A glutamate stood out on one helix of the target, a stress-response A/B barrel domain-containing protein from leotiomyceta: in the starting complex, it was surrounded by binder arginines, aromatic rings and another glutamate. The binder was a three-helix miniprotein of 73 residues. Nothing here rests on a binding experiment, as structures and effects alike were predicted.

Target sequence: MSIITHIVLFQFKADASPEAVKDVCTRMLALRENCLHPTSQKPYILTSSGGVDNSIEGIQNGITHAFVVKFASTEDRDYYVNKDPAHRTFVQSLDGVIEKAQVVDFTGGVF

Starting binder: SAALESEYAKIYAKMSLDELREAIGLYREFVRRYRRLIREAGDDGERRRELQAFLAEAQFMLRVAERELARQQ

This is the structural model for those sequences.
């Protein structure tokens, strides 16, 4: 079992209201409570955090917000991405608010 | 706010009827689950405030989705 770190980078549309941005961020964090394992019916996301970009290098390339999500296994990450209805419904609700999303996943120490 | 409701109503209006019904069902489940979790949180104030914020968002999304479903019927 290998811990998977799942990094999600959002660029919100320039005309997205502060309320819409806060709402999406709240619902992204809520996935930790909403995403339930299909067998156990228990939350399977280990940790989730995120925030507005406050980097100083000036090379965020339009990204406005970042989230870091950890899974206990590749199986849990695969279920989240491919099957989880809470995740799917959340993604469907992003149309019209998000300009782009980028995702990078890694197993710690694997280079 | 009325502006935020309008934005999500536009998003829901783009959904198929089946997708909108699925979303409504999920938000109802989220609301029920959050109410239970809040009752179970006891004296963990930070946990309760977090869950209350999630409940408020689920209730908001449910209200907007139900309104859009009614408009399409």
């Amino acid at each position: 079992m290998s811990i998977i770190t799942h990094i999600v980078l959002f660029q919100f549309k320039a005309d997205a209201s502060p309320e819409a941005v806060k709402d999406v961020c709240t619902r992204m964090l809520a996935l930790r409570e909403n995403c339930l394992h299909p067998t156990s019916q228990k939350p399977y996301i280990l940790t989730s955090s995120g925030g507005v970009d406050n980097s100083i290098e000036g090379i965020q390339n339009g990204i406005t917000h970042a989230f870091v999500v950890k899974f206990a296994s590749t199986e849990d990450r695969d279920y989240y991405v491919n099957k989880d209805p809470a995740h799917r419904t959340f993604v469907q609700s992003l149309d019209g608010v998000i300009e782009k999303a980028q995702v990078v996943d890694f197993t710690g120490g694997v280079f | 706010s009325a502006a935020l409701e309008s934005e999500y109503a536009k998003i829901y209006a783009k959904m198929s009827l089946d997708e909108l019904r699925e979303a409504i069902g999920l938000y109802r489940e989220f609301v029920r689950r959050y109410r239970r979790l809040i009752r179970e949180a006891g004296d963990d104030g930070e946990r309760r405030r977090e869950l209350q914020a999630f409940l408020a968002e689920a209730q908001f999304m449910l209200r907007v989705a139900e309104r859009e479903l009614a408009r399409q019927q």

That glutamate was Glu33, near the end of a helical stretch of the target running from Glu19 to Asn34. Another target helix, from Pro85 to Ser93, and the loop after it supplied most of the remaining site. The binder's first helix lay near target Asp23 and Ser93, its second reached from target Arg88 to Glu33, and its third ran back past target Ala30 and Arg27. Each mutant was made from the best design so far, the incumbent, and compared with it.

## Mutant 1: L51Y

Leu51, in the binder's third helix, had no steady contact with the target. With tyrosine there, the mutant was predicted to bind much more weakly. The new ring only grazed target Glu33, while binder Phe54 lost its packing against target Leu29 and binder Glu50 no longer lay near Glu33. The larger side chain may have disturbed the local fit.

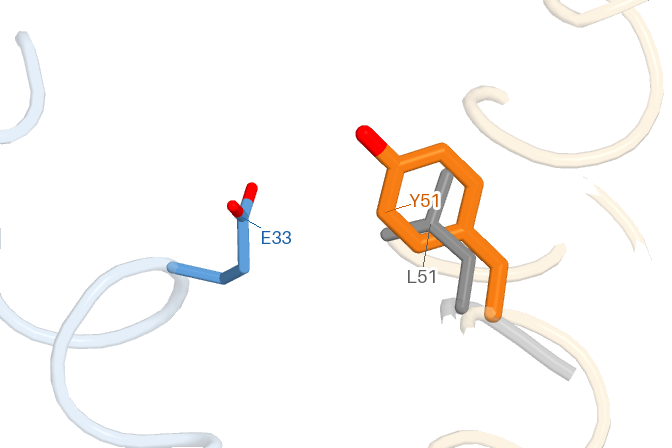
L51Y beside target Glu33, with the old side chain in gray, the new one in orange and target residues in blue. The close-ups each come from a single predicted structure, whose polar contacts are dashed; only those that persist from model to model count as bonds in the text.

## Mutant 2: F54L

One turn along, binder Phe54 rested against target Thr26, Leu29, Ala30 and Glu33. The change to leucine was computed to be strongly unfavorable. The mutant could not be placed reliably on the target, so there were no contacts to explain why leucine fared so badly.

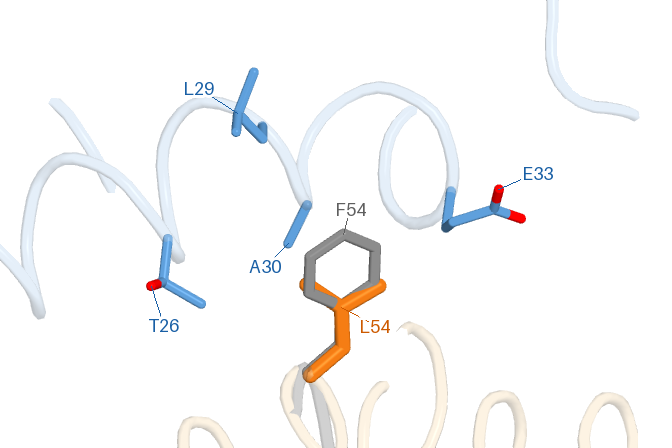
F54L laid onto the incumbent's pose, with target Thr26, Leu29, Ala30 and Glu33.

## Mutant 3: M15W

Met15, in the loop after the binder's first helix, touched target Gln92. The tryptophan mutant was predicted to bind much more tightly and became the incumbent. Trp15 kept that contact and extended to target Thr89 and Ser93. Its broad, rigid indole probably covered this helical surface better than a slender methionine could.

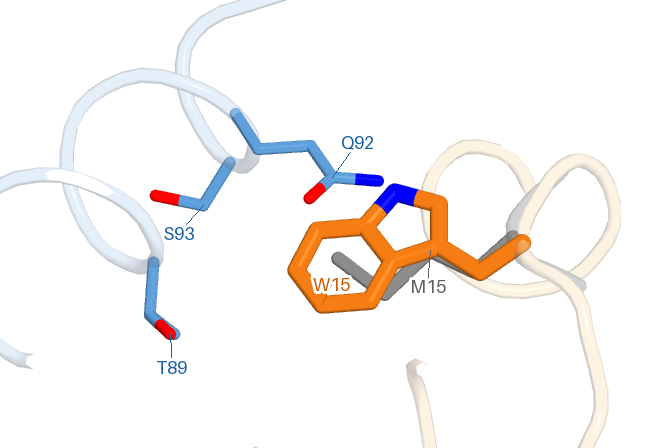
M15W with target Thr89, Gln92 and Ser93.

## Mutant 4: A58E

Binder Ala58, in the third helix, made no consistent target contact. Glutamate here was computed to be highly unfavorable, and no dependable pose emerged. There may have been too little room or solvent for a carboxylate, though the contacts could not establish this.

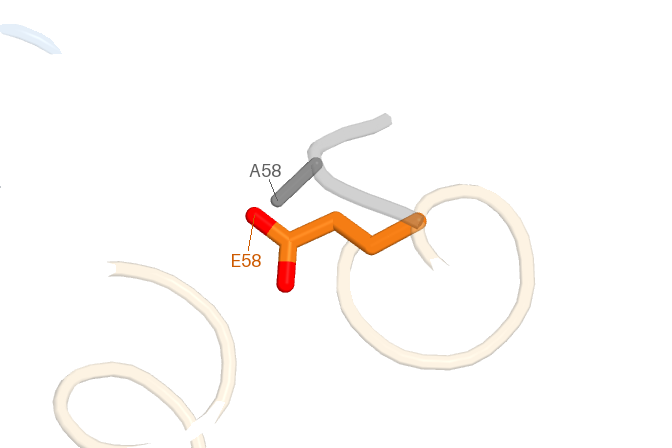
A58E laid onto the incumbent's pose, with no target residue near enough to draw.

## Mutant 5: I11L

Ile11, in the incumbent's first helix, lay against target Asp95. Swapping it for leucine left predicted binding about the same, and isoleucine stayed. Leu11 met target Ser93 instead, apparently trading one modest contact for another.

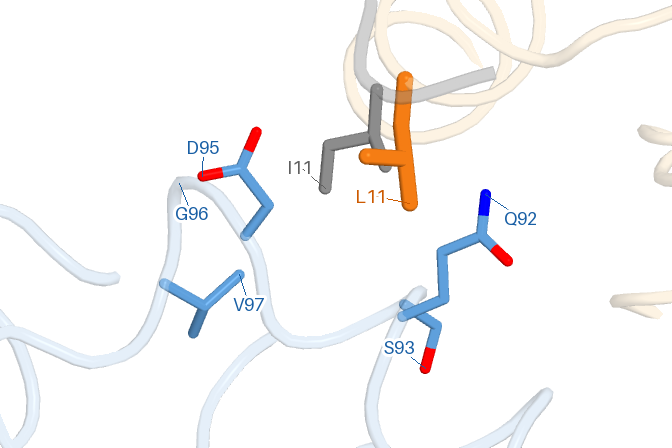
I11L with target Gln92, Ser93, Asp95, Gly96 and Val97.

## Mutant 6: M61H

Binder Met61, in the third helix, leaned on target Arg27. Histidine was computed to be favorable and was carried forward with Trp15. His61 packed against target Asp23 and Arg27 and hydrogen-bonded to both. An imidazole can donate and accept hydrogen bonds at once, which likely suited this oppositely charged pair. The gain came even though binder Ser1 lost a backbone hydrogen bond to target Glu19, and binder Leu4 lost touch with target Asp23.

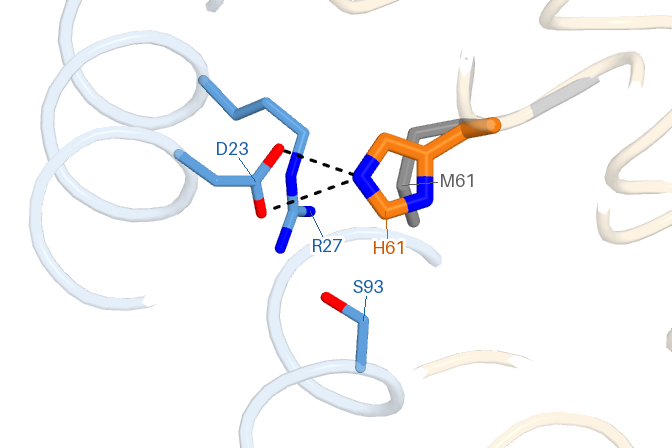
M61H with target Asp23, Arg27 and Ser93.

## Mutant 7: F54M

In the new incumbent, Phe54 still covered target Thr26, Leu29, Ala30 and Glu33. Methionine was computed to be roughly neutral and was not kept. It reached only target Ala30 and Glu33, but binder Ser1 regained its backbone hydrogen bond to target Glu19, and binder Tyr8 met target Val97. These gains may have offset the smaller footprint.

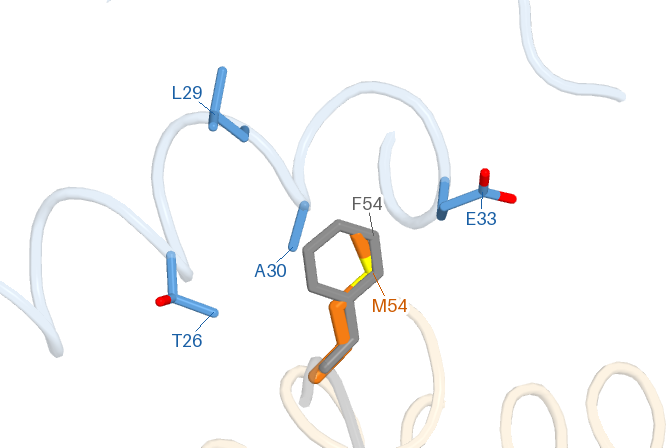
F54M with target Thr26, Leu29, Ala30 and Glu33.

## Mutant 8: Y34R

Tyr34, in the binder's second helix, packed against target Glu33 and hydrogen-bonded to target Asn34. The arginine mutant was predicted to bind far more weakly, and its placement was uncertain. A positive charge near the glutamate was seemingly no substitute for the flat packing surface of the ring.

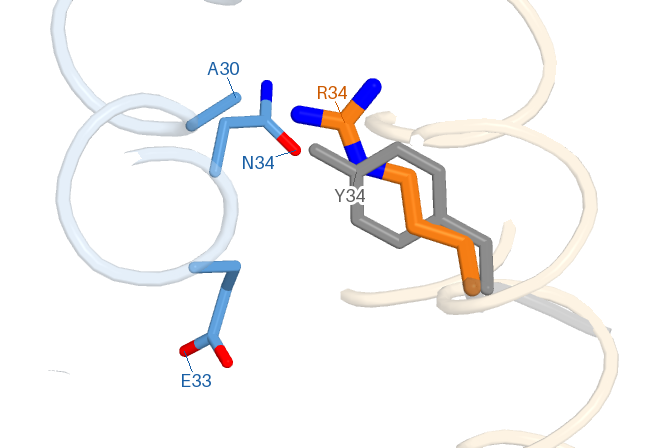
Y34R laid onto the incumbent's pose, with target Ala30, Glu33 and Asn34.

## Mutant 9: L4E

Binder Leu4, early in the first helix, contacted target Glu19 and Ala20. Glutamate made little difference to predicted binding, so leucine remained. Glu4 preserved both contacts but brought its charge near target Asp23. Any repulsion may have been balanced nearby, where binder Glu7 gained hydrogen bonds to target Ser17 and binder Ser1 settled against target Glu19.

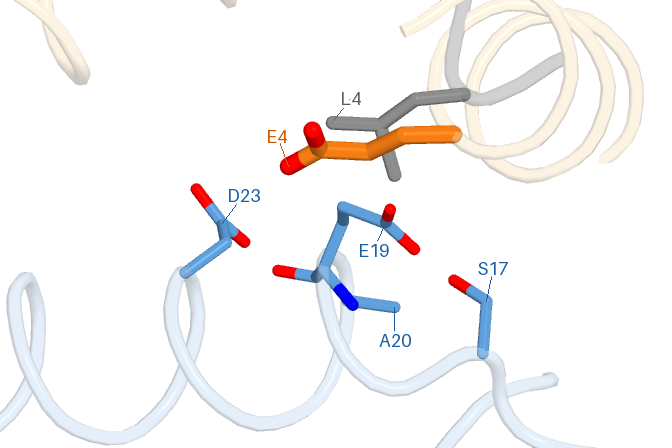
L4E with target Ser17, Glu19, Ala20 and Asp23.

## Mutant 10: R33L

Binder Arg33, in the second helix, hydrogen-bonded to the backbone of target Glu33. Replacing it with leucine was computed to be very unfavorable. Leu33 found no lasting contact, and the binder shifted on the target. The arginine's hydrogen bond, which a leucine side chain cannot make, had probably helped hold the binder in register.

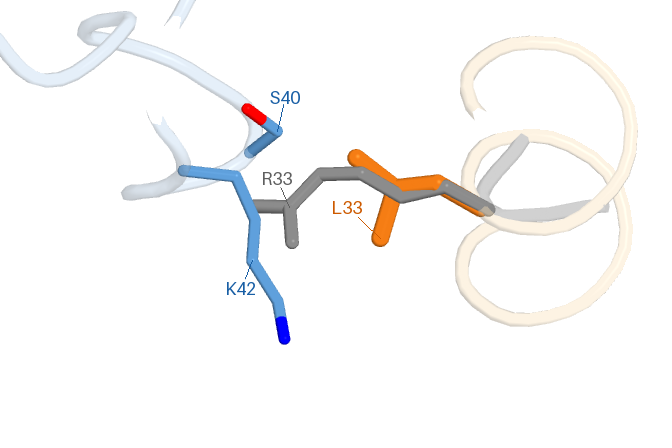
R33L with the old binder laid onto the new pose, showing target Ser40 and Lys42.

## Mutant 11: Y27E

Binder Tyr27, also in the second helix, only brushed target Thr89. With glutamate in its place, the mutant was predicted to bind much more weakly and had no reliable pose. So light a contact did not explain the loss. The ring may have supported the binder's own packing, or a charge may have been poorly tolerated there.

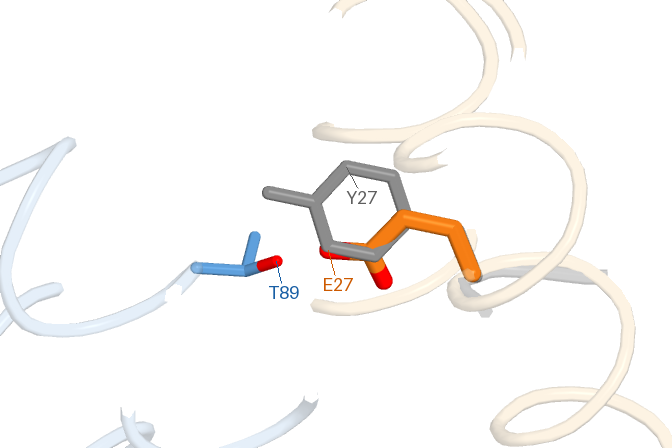
Y27E laid onto the incumbent's pose, with target Thr89.

## Mutant 12: E57A

Glu57, in the binder's third helix, lay against target Asp23 and Thr26, with its carboxylate close to the aspartate's. The alanine mutant was predicted to bind more tightly and took over as the incumbent. Ala57 touched target Arg27, binder Ser1 recovered its backbone hydrogen bond to target Glu19, and binder Tyr8 reached target Val97. Relief of the repulsion between the two acids was the likeliest reason.

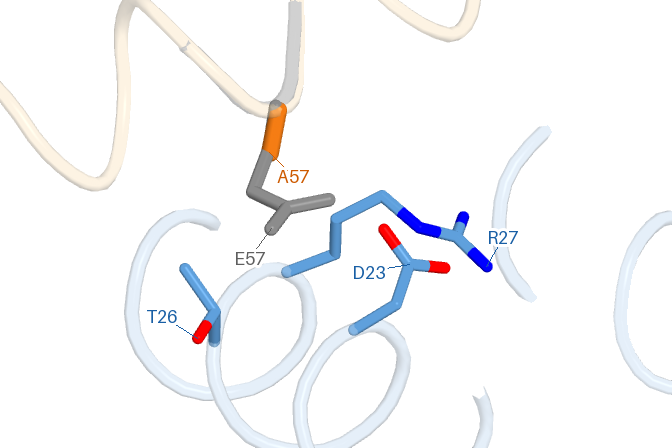
E57A with target Asp23, Thr26 and Arg27.

## Mutant 13: Y8Q

Binder Tyr8, in the first helix, hydrogen-bonded to target Asp23 and Arg27 and packed against target Asp23 and Val97. The glutamine mutant was predicted to bind about as tightly and was not adopted. Gln8 scarcely reached Asp23, and binder Ala57 lost its contact with Arg27. The contacts did not explain why these losses cost so little.

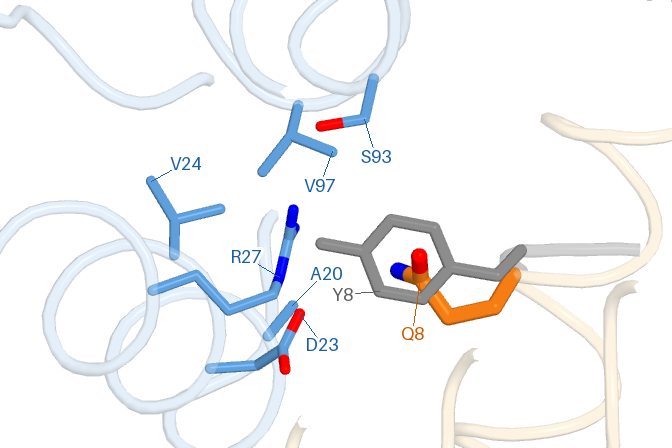
Y8Q with target Ala20, Asp23, Val24, Arg27, Ser93 and Val97.

## Mutant 14: W15N

From its loop, binder Trp15 spanned target Thr89, Gln92 and Ser93. The change to asparagine was computed to be unfavorable, so tryptophan stayed. Asn15 held no steady contact, and a salt bridge gained between binder Lys14 and target Asp95 did not make up the difference. This again suggested that the patch rewarded broad coverage.

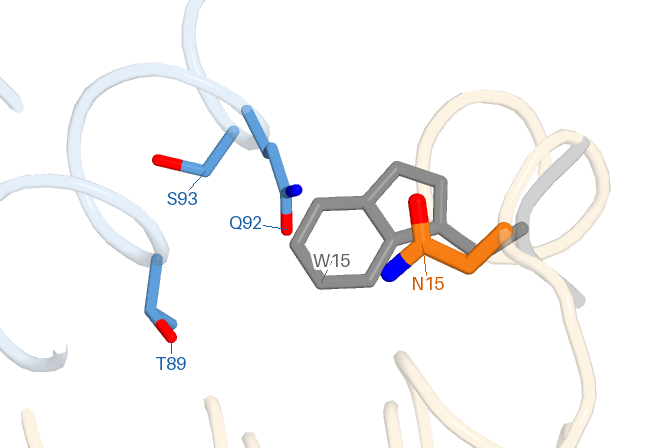
W15N with target Thr89, Gln92 and Ser93.

## Mutant 15: F54S

Binder Phe54, still lying across target Thr26, Leu29, Ala30 and Glu33, was cut back to serine. Predicted binding was essentially unchanged, and the incumbent stood. Ser54 only skimmed target Thr26 and Ala30. However, binder Tyr34 gained a hydrogen bond to the backbone of target Ala30 and packing against target Asn34, binder Glu7 bonded to target Ser17, and binder Glu50 was no longer close to target Glu33. These adjustments may have compensated, but they did not explain why leucine had been so costly in the starting design.

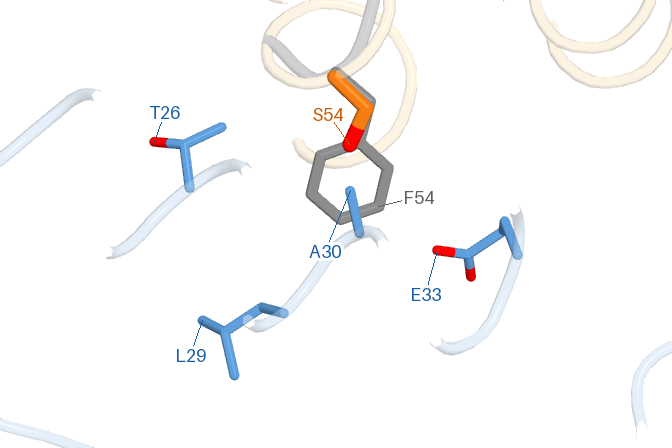
F54S with target Thr26, Leu29, Ala30 and Glu33.

## Mutant 16: E22W

Binder Glu22, in the second helix, formed a salt bridge with target Arg88. Tryptophan was computed to be about neutral and was not retained. Trp22 rested on target Pro85, while binder Leu26 reached target Thr89 and binder Glu7 hydrogen-bonded to target Ser17. The new contacts appeared to be worth roughly as much as the lost ion pair.

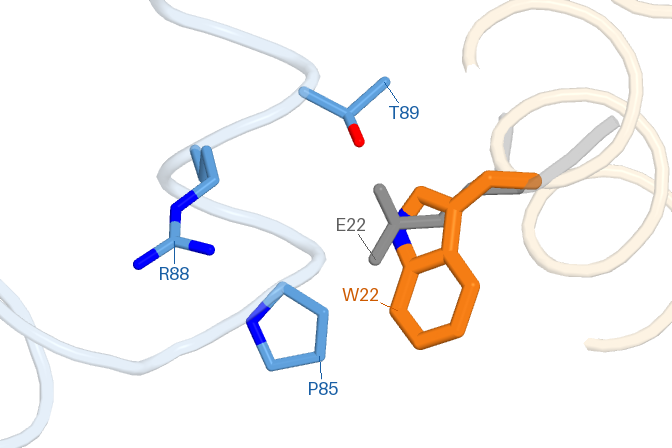
E22W with target Pro85, Arg88 and Thr89.

## Mutant 17: S1D

Ser1, at the binder's amino terminus, hydrogen-bonded to target Glu19 through both backbone and side chain. Aspartate left computed binding much as it was, and serine was kept. Asp1 had no stable contact, although binder Glu7 again bonded to target Ser17. Chain ends often fray, so the serine's bonds may have contributed little.

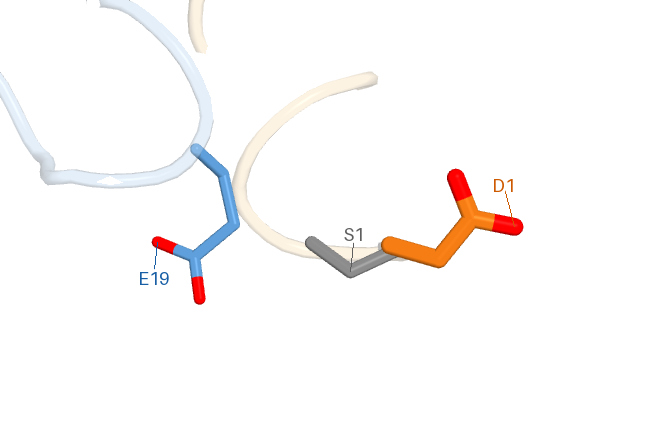
S1D with target Glu19.

## Mutant 18: A57V

Binder Ala57 sat against target Arg27. The valine mutant was predicted to bind about equally well, so alanine remained. Val57 contacted target Thr26 as well as Arg27, which suggested that being rid of the negative charge mattered more here than extra packing.

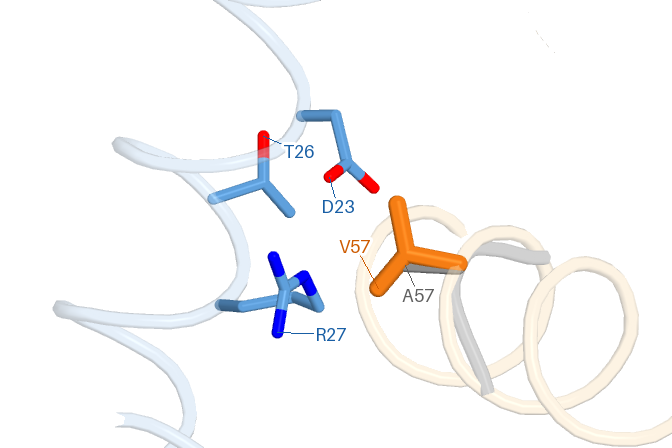
A57V with target Asp23, Thr26 and Arg27.

## Mutant 19: Y34F

Binder Tyr34 lay on target Glu33 and hydrogen-bonded to target Asn34, and the change to phenylalanine removed just its hydroxyl. This was computed to be neutral, leaving the incumbent in place. Phe34 packed against both target residues. Taken with the arginine mutant, this implied that the ring counted for more than the hydrogen bond.

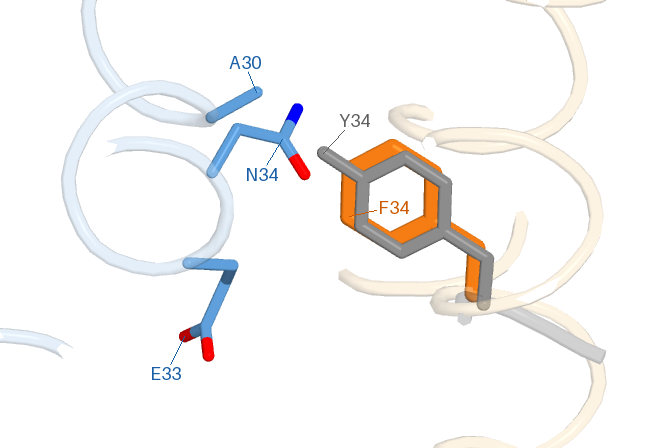
Y34F with target Ala30, Glu33 and Asn34.

## The best design and what the target wants

The best design carried M15W, M61H and E57A. It was predicted to bind much more tightly than the starting binder, and its interface was modelled with confidence.

Final binder: SAALESEYAKIYAKWSLDELREAIGLYREFVRRYRRLIREAGDDGERRRELQAFLAAAQFHLRVAERELARQQ

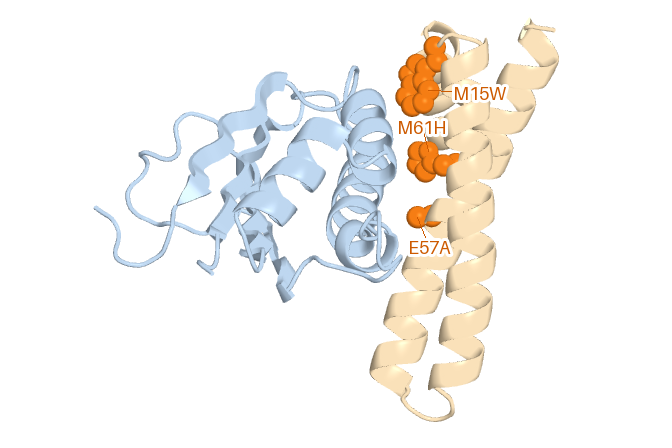
The whole final complex, with the target in pale blue, the binder in pale orange and the side chains changed by M15W, M61H and E57A as orange spheres.

The predictions favored a large aromatic side chain at binder position 15, covering target Thr89, Gln92 and Ser93. Opposite target Asp23 and Arg27, they favored a hydrogen-bonding histidine at binder position 61 and a small, uncharged alanine or valine at 57. Along the binder's second helix, they favored keeping Tyr27, Arg33 with its bond to the backbone of target Glu33, and an aromatic ring at position 34.

Binder positions 1, 4, 8, 11 and 22 each tolerated the one substitution tried, even where hydrogen bonds or a salt bridge were lost. Position 54 followed no simple size rule: methionine and serine matched phenylalanine while leucine did not, though each was tried in a different incumbent. Elsewhere in the binder, the predictions argued against glutamate at 27, 57 or 58, asparagine at 15, leucine at 33, arginine at 34 and tyrosine at 51.